# Minibinder variants against a bacterial SRPBCC family protein

The target was a bacterial SRPBCC family protein.

Target sequence: MDNRITKSIIIKADAEQAYQIWENFENFPMFMKNVKSVSTTSPTGHLSHWVITGPMGKDVEWTAEMTTREEGRRIGWNTKDREGDVTTSGQVTFTQLGHGDTEVTVTMNYDPSQAGFIGEKVAQIFTNPEKMVEEDLSNFKNYVEGRHDRTM

Starting binder: SSFVRAIYNILVPFFFFFGFQINEEIVNFEFVYDIYNEFLDEALKEDGSERVKEIVEEYRQKGKDVRDDKSLSDLEKMQAIMVLFFEALKAML

Here is the predicted structure of the unmutated complex.
Amino acid sequence: MDNRITKSIIIKADAEQAYQIWENFENFPMFMKNVKSVSTTSPTGHLSHWVITGPMGKDVEWTAEMTTREEGRRIGWNTKDREGDVTTSGQVTFTQLGHGDTEVTVTMNYDPSQAGFIGEKVAQIFTNPEKMVEEDLSNFKNYVEGRHDRTM
Amino acid sequence: SSFVRAIYNILVPFFFFFGFQINEEIVNFEFVYDIYNEFLDEALKEDGSERVKEIVEEYRQKGKDVRDDKSLSDLEKMQAIMVLFFEALKAML
């Protein structure tokens, strides 16, 4: 498996519009299947608290830090452990195409082999991650395109 | 430890972007439970501190409680183990 996941989708919206919707992480429950809530936890909005609702009503929580904020073009993030060290990272880019379209690309570090054979077994528990990223991007597309007229 | 952090980095994308979805066609409860216990064993081997020892003892018992809970289906047991897995990772980090 590659140590990186990269998936793209084309959205019928301007890059700035798609960027602004993604940048407001509190919107994620509206289109991400398992996100229960996202709350900004800092005055600048660069830290956020995420709650994922799994089956049986068991919540999973973490903190994400927005590390890159290039208006209309790119958002980068990481997760932090309790020591404040970066653990995982990813980015989303918004590339304006002609004709009012935007290519949205998600890139995430993902390398199960770095934890040896146990890490590779853990990864087998889950459905194909590339397909899940594609599904999430499709849900984002539908959300953005449904809001396009309201933001124009 | 570097091992615990590496496992955490595998799991965060599944919860953050991918959603929690177990591949029932490939895995069963015994497979997930064995991986969970292997993780606890390796974490303790990598960091034998009193803090990690206490976490491992607590989460090994919680795992046994899930295994033995007759009210849970096999899928529910696997899901509960994965929640425990993530909780243990957060406690160790």

All structures were computed, and each effect reflects a model's assessment of the interface rather than a measurement.

## Design 1: F15W/V27L

In the starting binder, the first reference, Phe15 in helix 1 lay against target Val60 and Trp62, while the loop residue Val27 grazed target Gln124 and Ile125. Enlarging both was predicted to leave binding about the same, and neither mutation was kept. Trp15 additionally reached target Gly54 and Pro55, and Leu27 settled on target Ile125. Binder Ile22 lost its contact with that isoleucine, perhaps offsetting the gains.

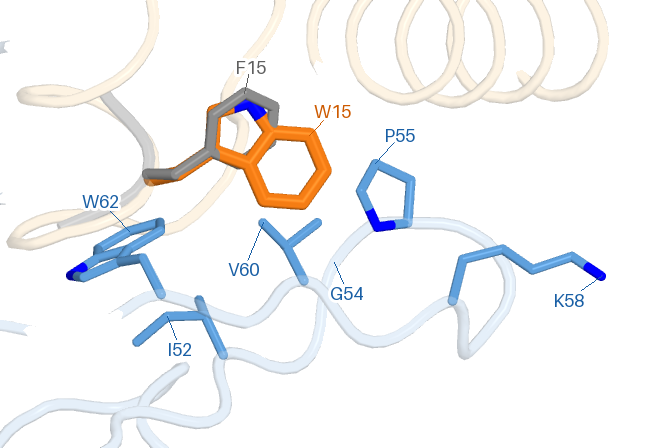
F15W near target Gly54, Pro55, Val60 and Trp62, with the old side chain gray, the new one orange and target residues blue. These views use one predicted model apiece and draw its polar contacts as dashes; only those that persist from model to model count as bonds in the text.

## Design 2: F16L

Phe16 in helix 1 sat among target Trp50, Trp62 and Trp77. Leucine made no appreciable difference to predicted binding, so the reference stood. It touched target Trp62 and Thr79, suggesting that a smaller hydrophobic side chain could stand in for the ring.

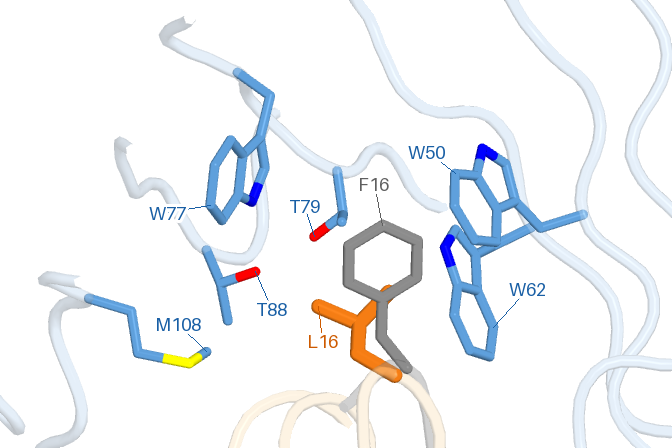
F16L beside target Trp50, Trp62, Trp77 and Thr79.

## Design 3: F14H

Phe14, also in helix 1, contacted target Tyr110, Phe126 and Pro129. Histidine was predicted to strengthen binding, and this design became the reference. His14 retained only target Phe126, but binder Phe16 gained target Phe28 and Val35, and the backbone of binder Phe17 hydrogen-bonded to target Asn34. The smaller ring may have let the helix reseat, outweighing losses such as the backbone hydrogen bond between binder Gln21 and target Thr127.

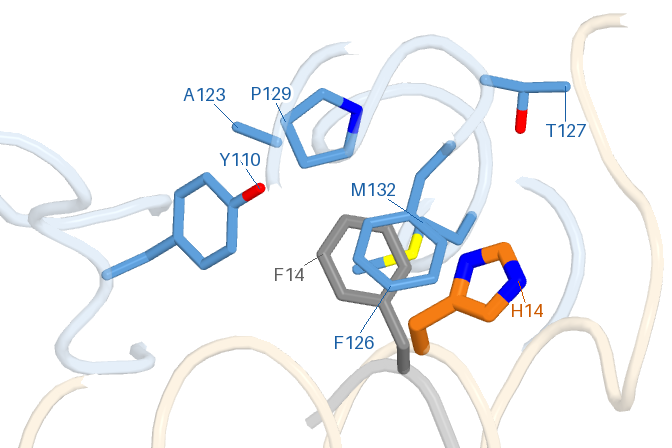
F14H with target Tyr110, Phe126 and Pro129.

## Design 4: F85V

Phe85 in helix 4 rested on target Val122. With valine, predicted binding was essentially unchanged, and the mutation was not carried forward. Val85 had no steady target partner, so the ring's contact probably contributed little.

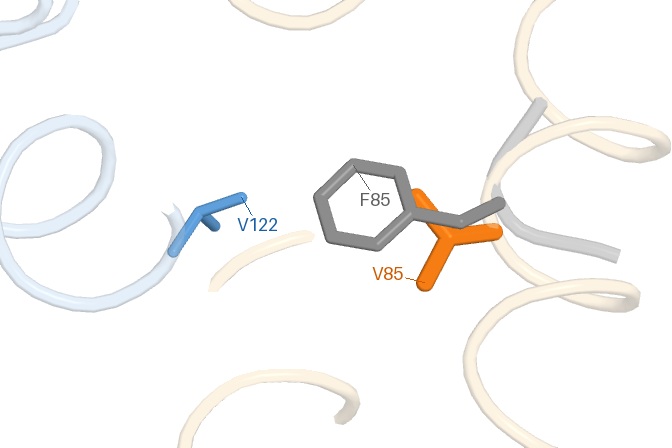
F85V opposite target Val122.

## Design 5: H14D/E38D

His14 touched target Phe126, while Glu38 in helix 2 lay against target Ile118 and formed a salt bridge with target Lys121. The two aspartates were predicted to weaken binding and were dropped. Both preserved those contacts, but the gains made by binder Phe16 and Phe17 in design 3 disappeared. A carboxylate beside target Phe126 could be costly to desolvate, although the two mutations were not separated.

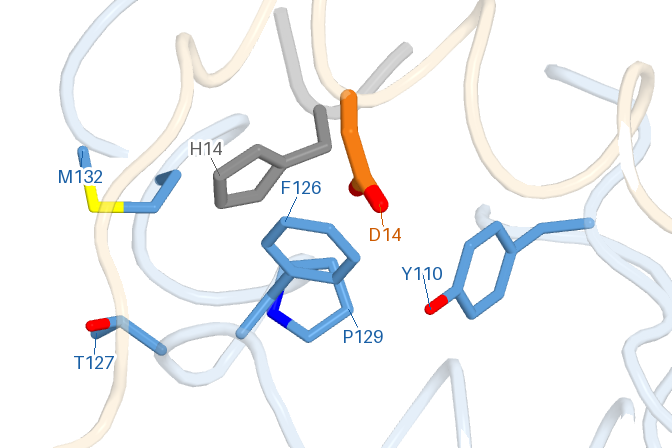
H14D near target Tyr110, Phe126 and Pro129.

## Design 6: M82L/F85M

In helix 4, Met82 contacted target Ile125 and Phe126, and Phe85 contacted target Val122. The paired substitution was predicted to strengthen binding and entered the reference. Both new side chains kept the same partners, while binder Asn9, Pro13 and Phe15 gained target Thr87, Tyr110 and Phe126, respectively. Repacking helix 4 may have helped helix 1 settle, though neither mutation could be credited alone.

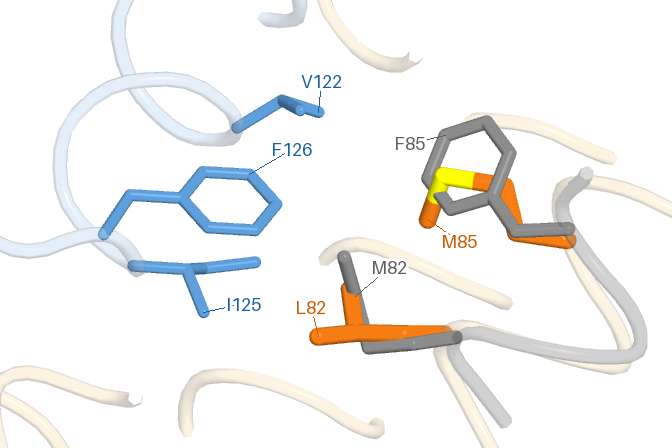
M82L/F85M against target Val122, Ile125 and Phe126.

## Design 7: N9S

Asn9 in helix 1 touched target Thr87 and hydrogen-bonded to both the backbone and side chain of target Thr88. Shortening it to serine was predicted to weaken binding, so asparagine stayed. Ser9 only brushed the target, probably because its hydroxyl lacked the reach to replace the amide's hydrogen bonds.

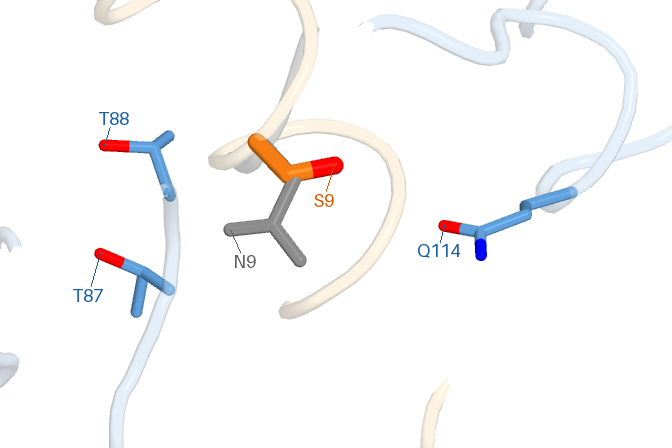
N9S beside target Thr87, Thr88 and Gln114.

## Design 8: A6M/E38W

Ala6 in helix 1 met target Gln114 and Ala115, and Glu38 engaged target Ile118 and Lys121. Predicted binding held roughly level with the larger residues, leaving the reference in place. Met6 kept the same partners, while Trp38 traded the salt bridge for contact with target Phe117. Binder Phe3, Glu42 and Met85 also lost contacts, so gains and losses may have cancelled.

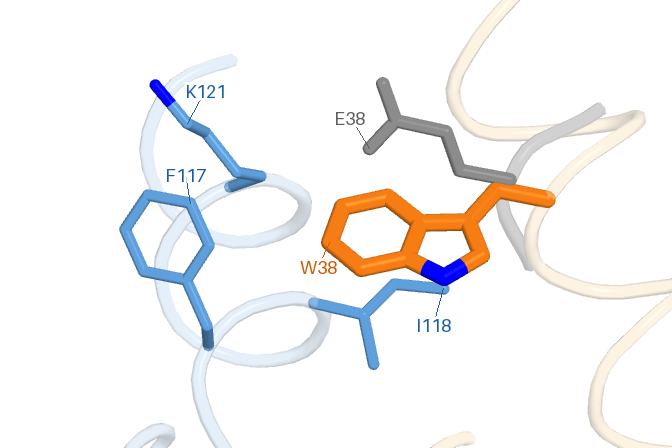
E38W with target Phe117, Ile118 and Lys121.

## Design 9: F16L/A80L

Phe16 now lay against target Phe28, Val35, Trp50 and Trp62, whereas Ala80 in helix 4 scarcely reached target Pro55 and Met56. Together, the leucines were predicted to strengthen binding greatly, and both were carried forward. Leu16 contacted target Met32, Trp50 and Trp62, and its backbone hydrogen-bonded to target Asn34. Leu80 extended to target Met56 and Lys58. That added packing was a plausible source of the gain, since F16L had been neutral in design 2, but the background had changed and A80L was never tested alone.

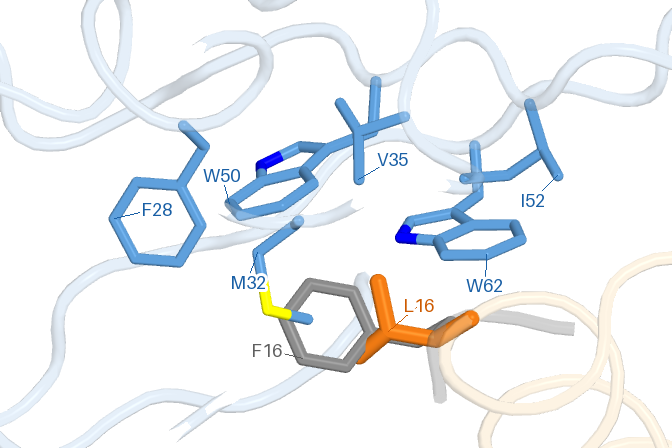
F16L among target Phe28, Met32, Val35, Trp50 and Trp62.

## Design 10: V83A

Val83 in helix 4 sat against target Pro55. Alanine was predicted to weaken binding sharply and was not kept. It hardly reached the proline, and binder Asn9 lost its hydrogen bonds to target Thr88. The valine may therefore have helped position the binder as a whole.

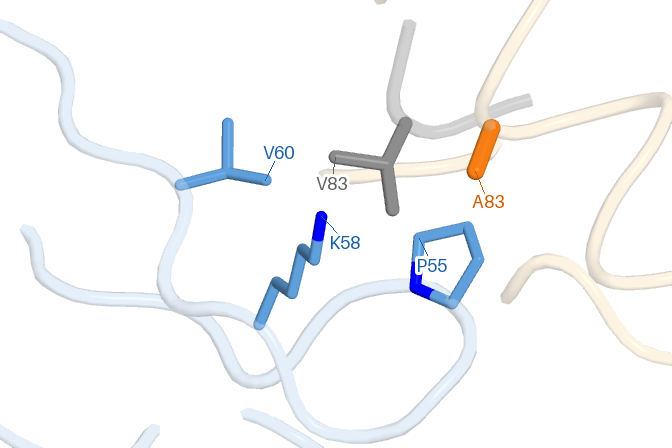
V83A near target Pro55, Lys58 and Val60.

## Design 11: I10L/L16A

Ile10 in helix 1 fitted against target Pro112, Gly119 and Ala123, and Leu16 against target Met32, Trp50 and Trp62. Much weaker binding was predicted for the double mutant, and the reference stood. Leu10 exchanged target Ala123 for Tyr110 and Val122, while Ala16 retained only target Trp62. Lost hydrophobic bulk at position 16 was a likely cost, though altered branching at position 10 could also have mattered.

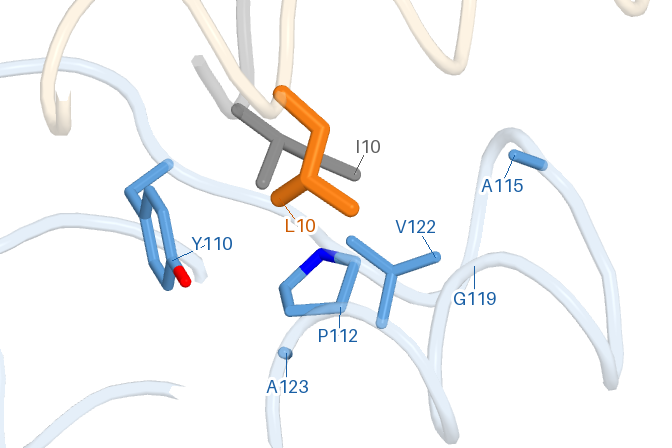
I10L with target Tyr110, Pro112, Gly119, Val122 and Ala123.

## Design 12: A6L/I10N

Ala6 bordered target Gln114 and Ala115, one helical turn from where Ile10 met target Pro112, Gly119 and Ala123. These mutations were predicted to weaken binding and were discarded. Leu6 kept alanine's partners, whereas Asn10 replaced isoleucine's packing with a hydrogen bond to the backbone of target Asp111. That bond probably did not repay the lost nonpolar contact, although an effect of A6L could not be excluded.

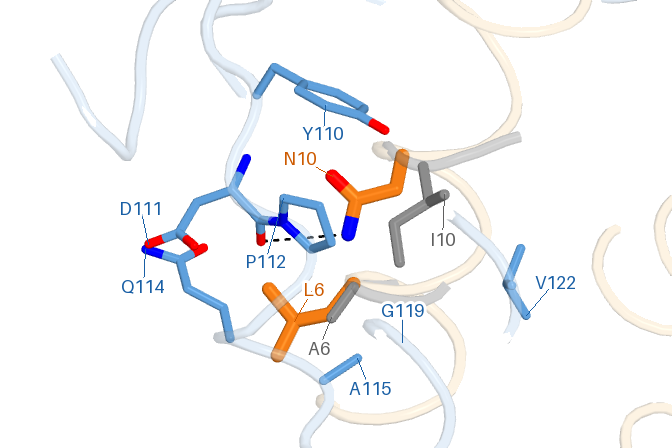
A6L/I10N near target Asp111, Pro112, Gln114 and Ala115.

## Design 13: F18G

Phe18, at the end of helix 1, contacted target Thr127, Asn128, Pro129 and Met132. Removing its side chain was predicted to strengthen binding, making this the reference. Gly18 only skimmed target Asn34 and Met132, and binder Arg51 came near the like-charged target Arg82. The contacts did not explain the gain; relief of crowding at the helix end was one possibility.

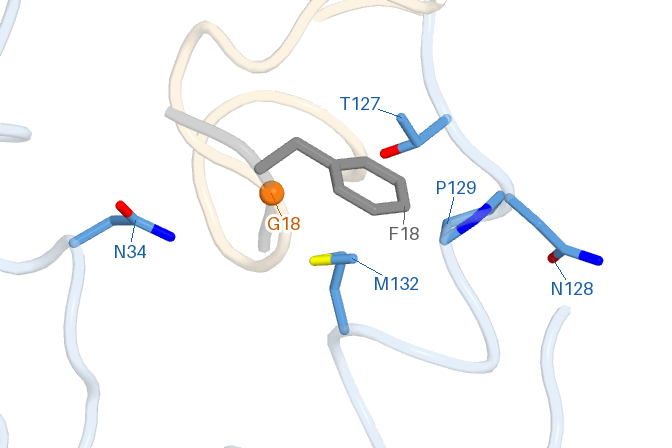
F18G beside target Asn34, Thr127, Asn128, Pro129 and Met132.

## Design 14: Y8S

Tyr8 in helix 1 lay across target Thr79 and Thr87. Binding was predicted to weaken with serine, so tyrosine remained. Ser8 made only glancing contact, and the hydrogen bonds of binder Asn9 moved from target Thr88 to the backbone of target Asn109 and Asp111. The ring may have held this part of the helix in register.

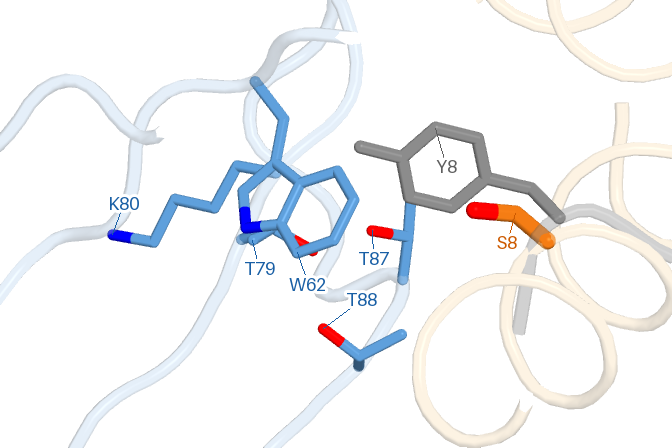
Y8S with target Thr79, Thr87 and Thr88.

## Design 15: L11G

Leu11, in the middle of helix 1, touched target Phe126. Glycine was predicted to weaken binding substantially and was rejected. Gly11 had no stable target contact, and binder Pro13 parted from target Thr88. Besides removing hydrophobic surface, a glycine here probably destabilized the helix.

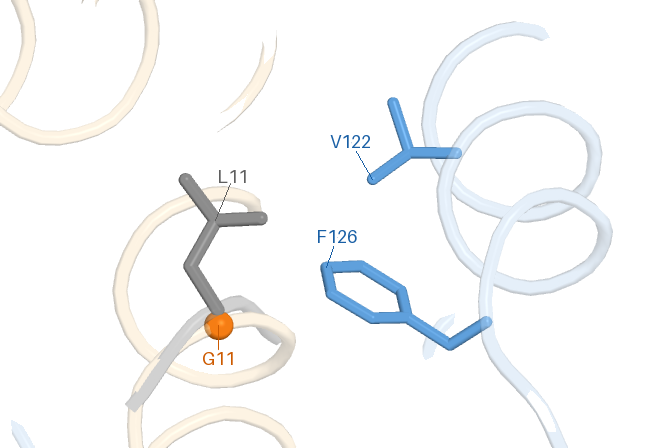
L11G opposite target Val122 and Phe126.

## Design 16: G19T

Gly19, in the loop after helix 1, lightly touched target Asn34 and Phe126. The prediction for threonine was a large weakening of binding, and glycine stayed. Thr19 gained contact with target Lys33 and Asn34, but binder Phe17 lost its backbone hydrogen bond to that asparagine. The turn may have needed a geometry that a β-branched residue could not easily adopt.

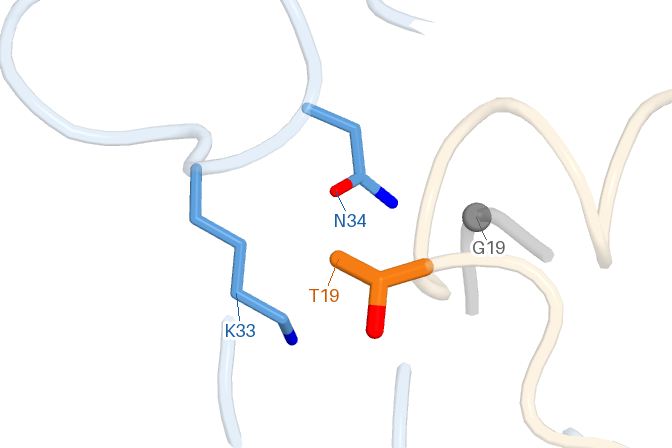
G19T beside target Lys33 and Asn34.

## Design 17: I10W/K90N

Ile10 nestled against target Pro112, Gly119 and Ala123, while Lys90 in helix 4 hydrogen-bonded to the backbone of target Glu61. The pair of mutations was predicted to weaken binding severely, and neither was retained. Asn90 preserved the hydrogen bond, while Trp10 contacted target Asp111, Pro112, Ala123 and Phe126. Binder Arg5 and Tyr8 lost target Thr87, suggesting that the bulky indole displaced the helix, although K90N may have contributed.

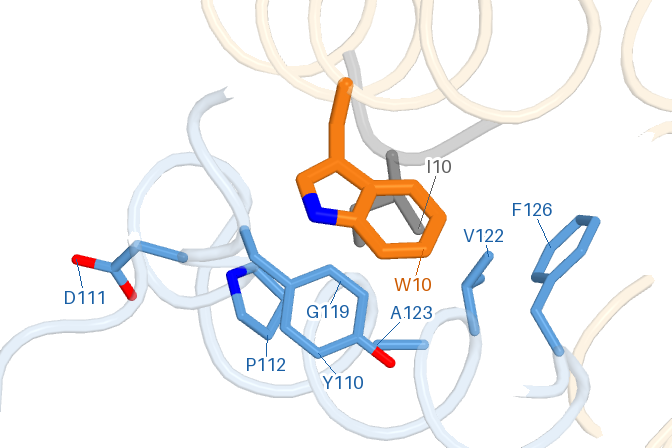
I10W among target Asp111, Pro112, Gly119, Ala123 and Phe126.

## What the predictions favored

Design 13 was the best overall, carrying F14H/F16L/F18G/A80L/M82L/F85M, and was predicted to bind far more strongly than the starting binder.

Final binder: SSFVRAIYNILVPHFLFGGFQINEEIVNFEFVYDIYNEFLDEALKEDGSERVKEIVEEYRQKGKDVRDDKSLSDLEKMQLILVLMFEALKAML

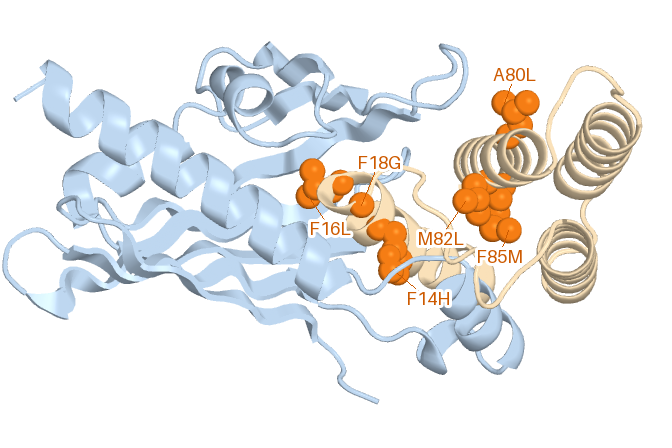
The final complex, with the target pale blue, the binder pale orange and side chains that differ from the start as orange spheres.

The confidently modelled interface was largely hydrophobic and centred on binder helix 1. There the predictions favored medium-sized aliphatic side chains: Ile10 against target Pro112 and Gly119, Leu11 against target Phe126, and Leu16 against target Trp50 and Trp62. Every replacement of Ile10 fared worse, though always alongside another mutation. Along the target's strands, they favored the ring of binder Tyr8 and the amide of binder Asn9. At binder position 14, histidine outperformed phenylalanine, and in the final model it hydrogen-bonded to target Tyr110. Glycine was preferred at binder positions 18 and 19, where the helix ended.

In binder helix 4, the favored arrangement placed Leu80 and Val83 against the target loop around Pro55 and Met56, and Leu82 and Met85 against the patch formed by target Val122, Ile125 and Phe126. Binder positions 6, 15, 27, 38 and 85 each tolerated some variation.

The predictions argued against trimming binder Tyr8, Asn9, Leu11 or Val83, and against threonine at position 19. Less certainly, they disfavored aspartate at 14, alanine at 16, and polar or bulky residues at 10. Added contact alone was a poor guide, since the favored side chains appeared to be those that fitted their own site while letting the rest of helix 1 stay seated.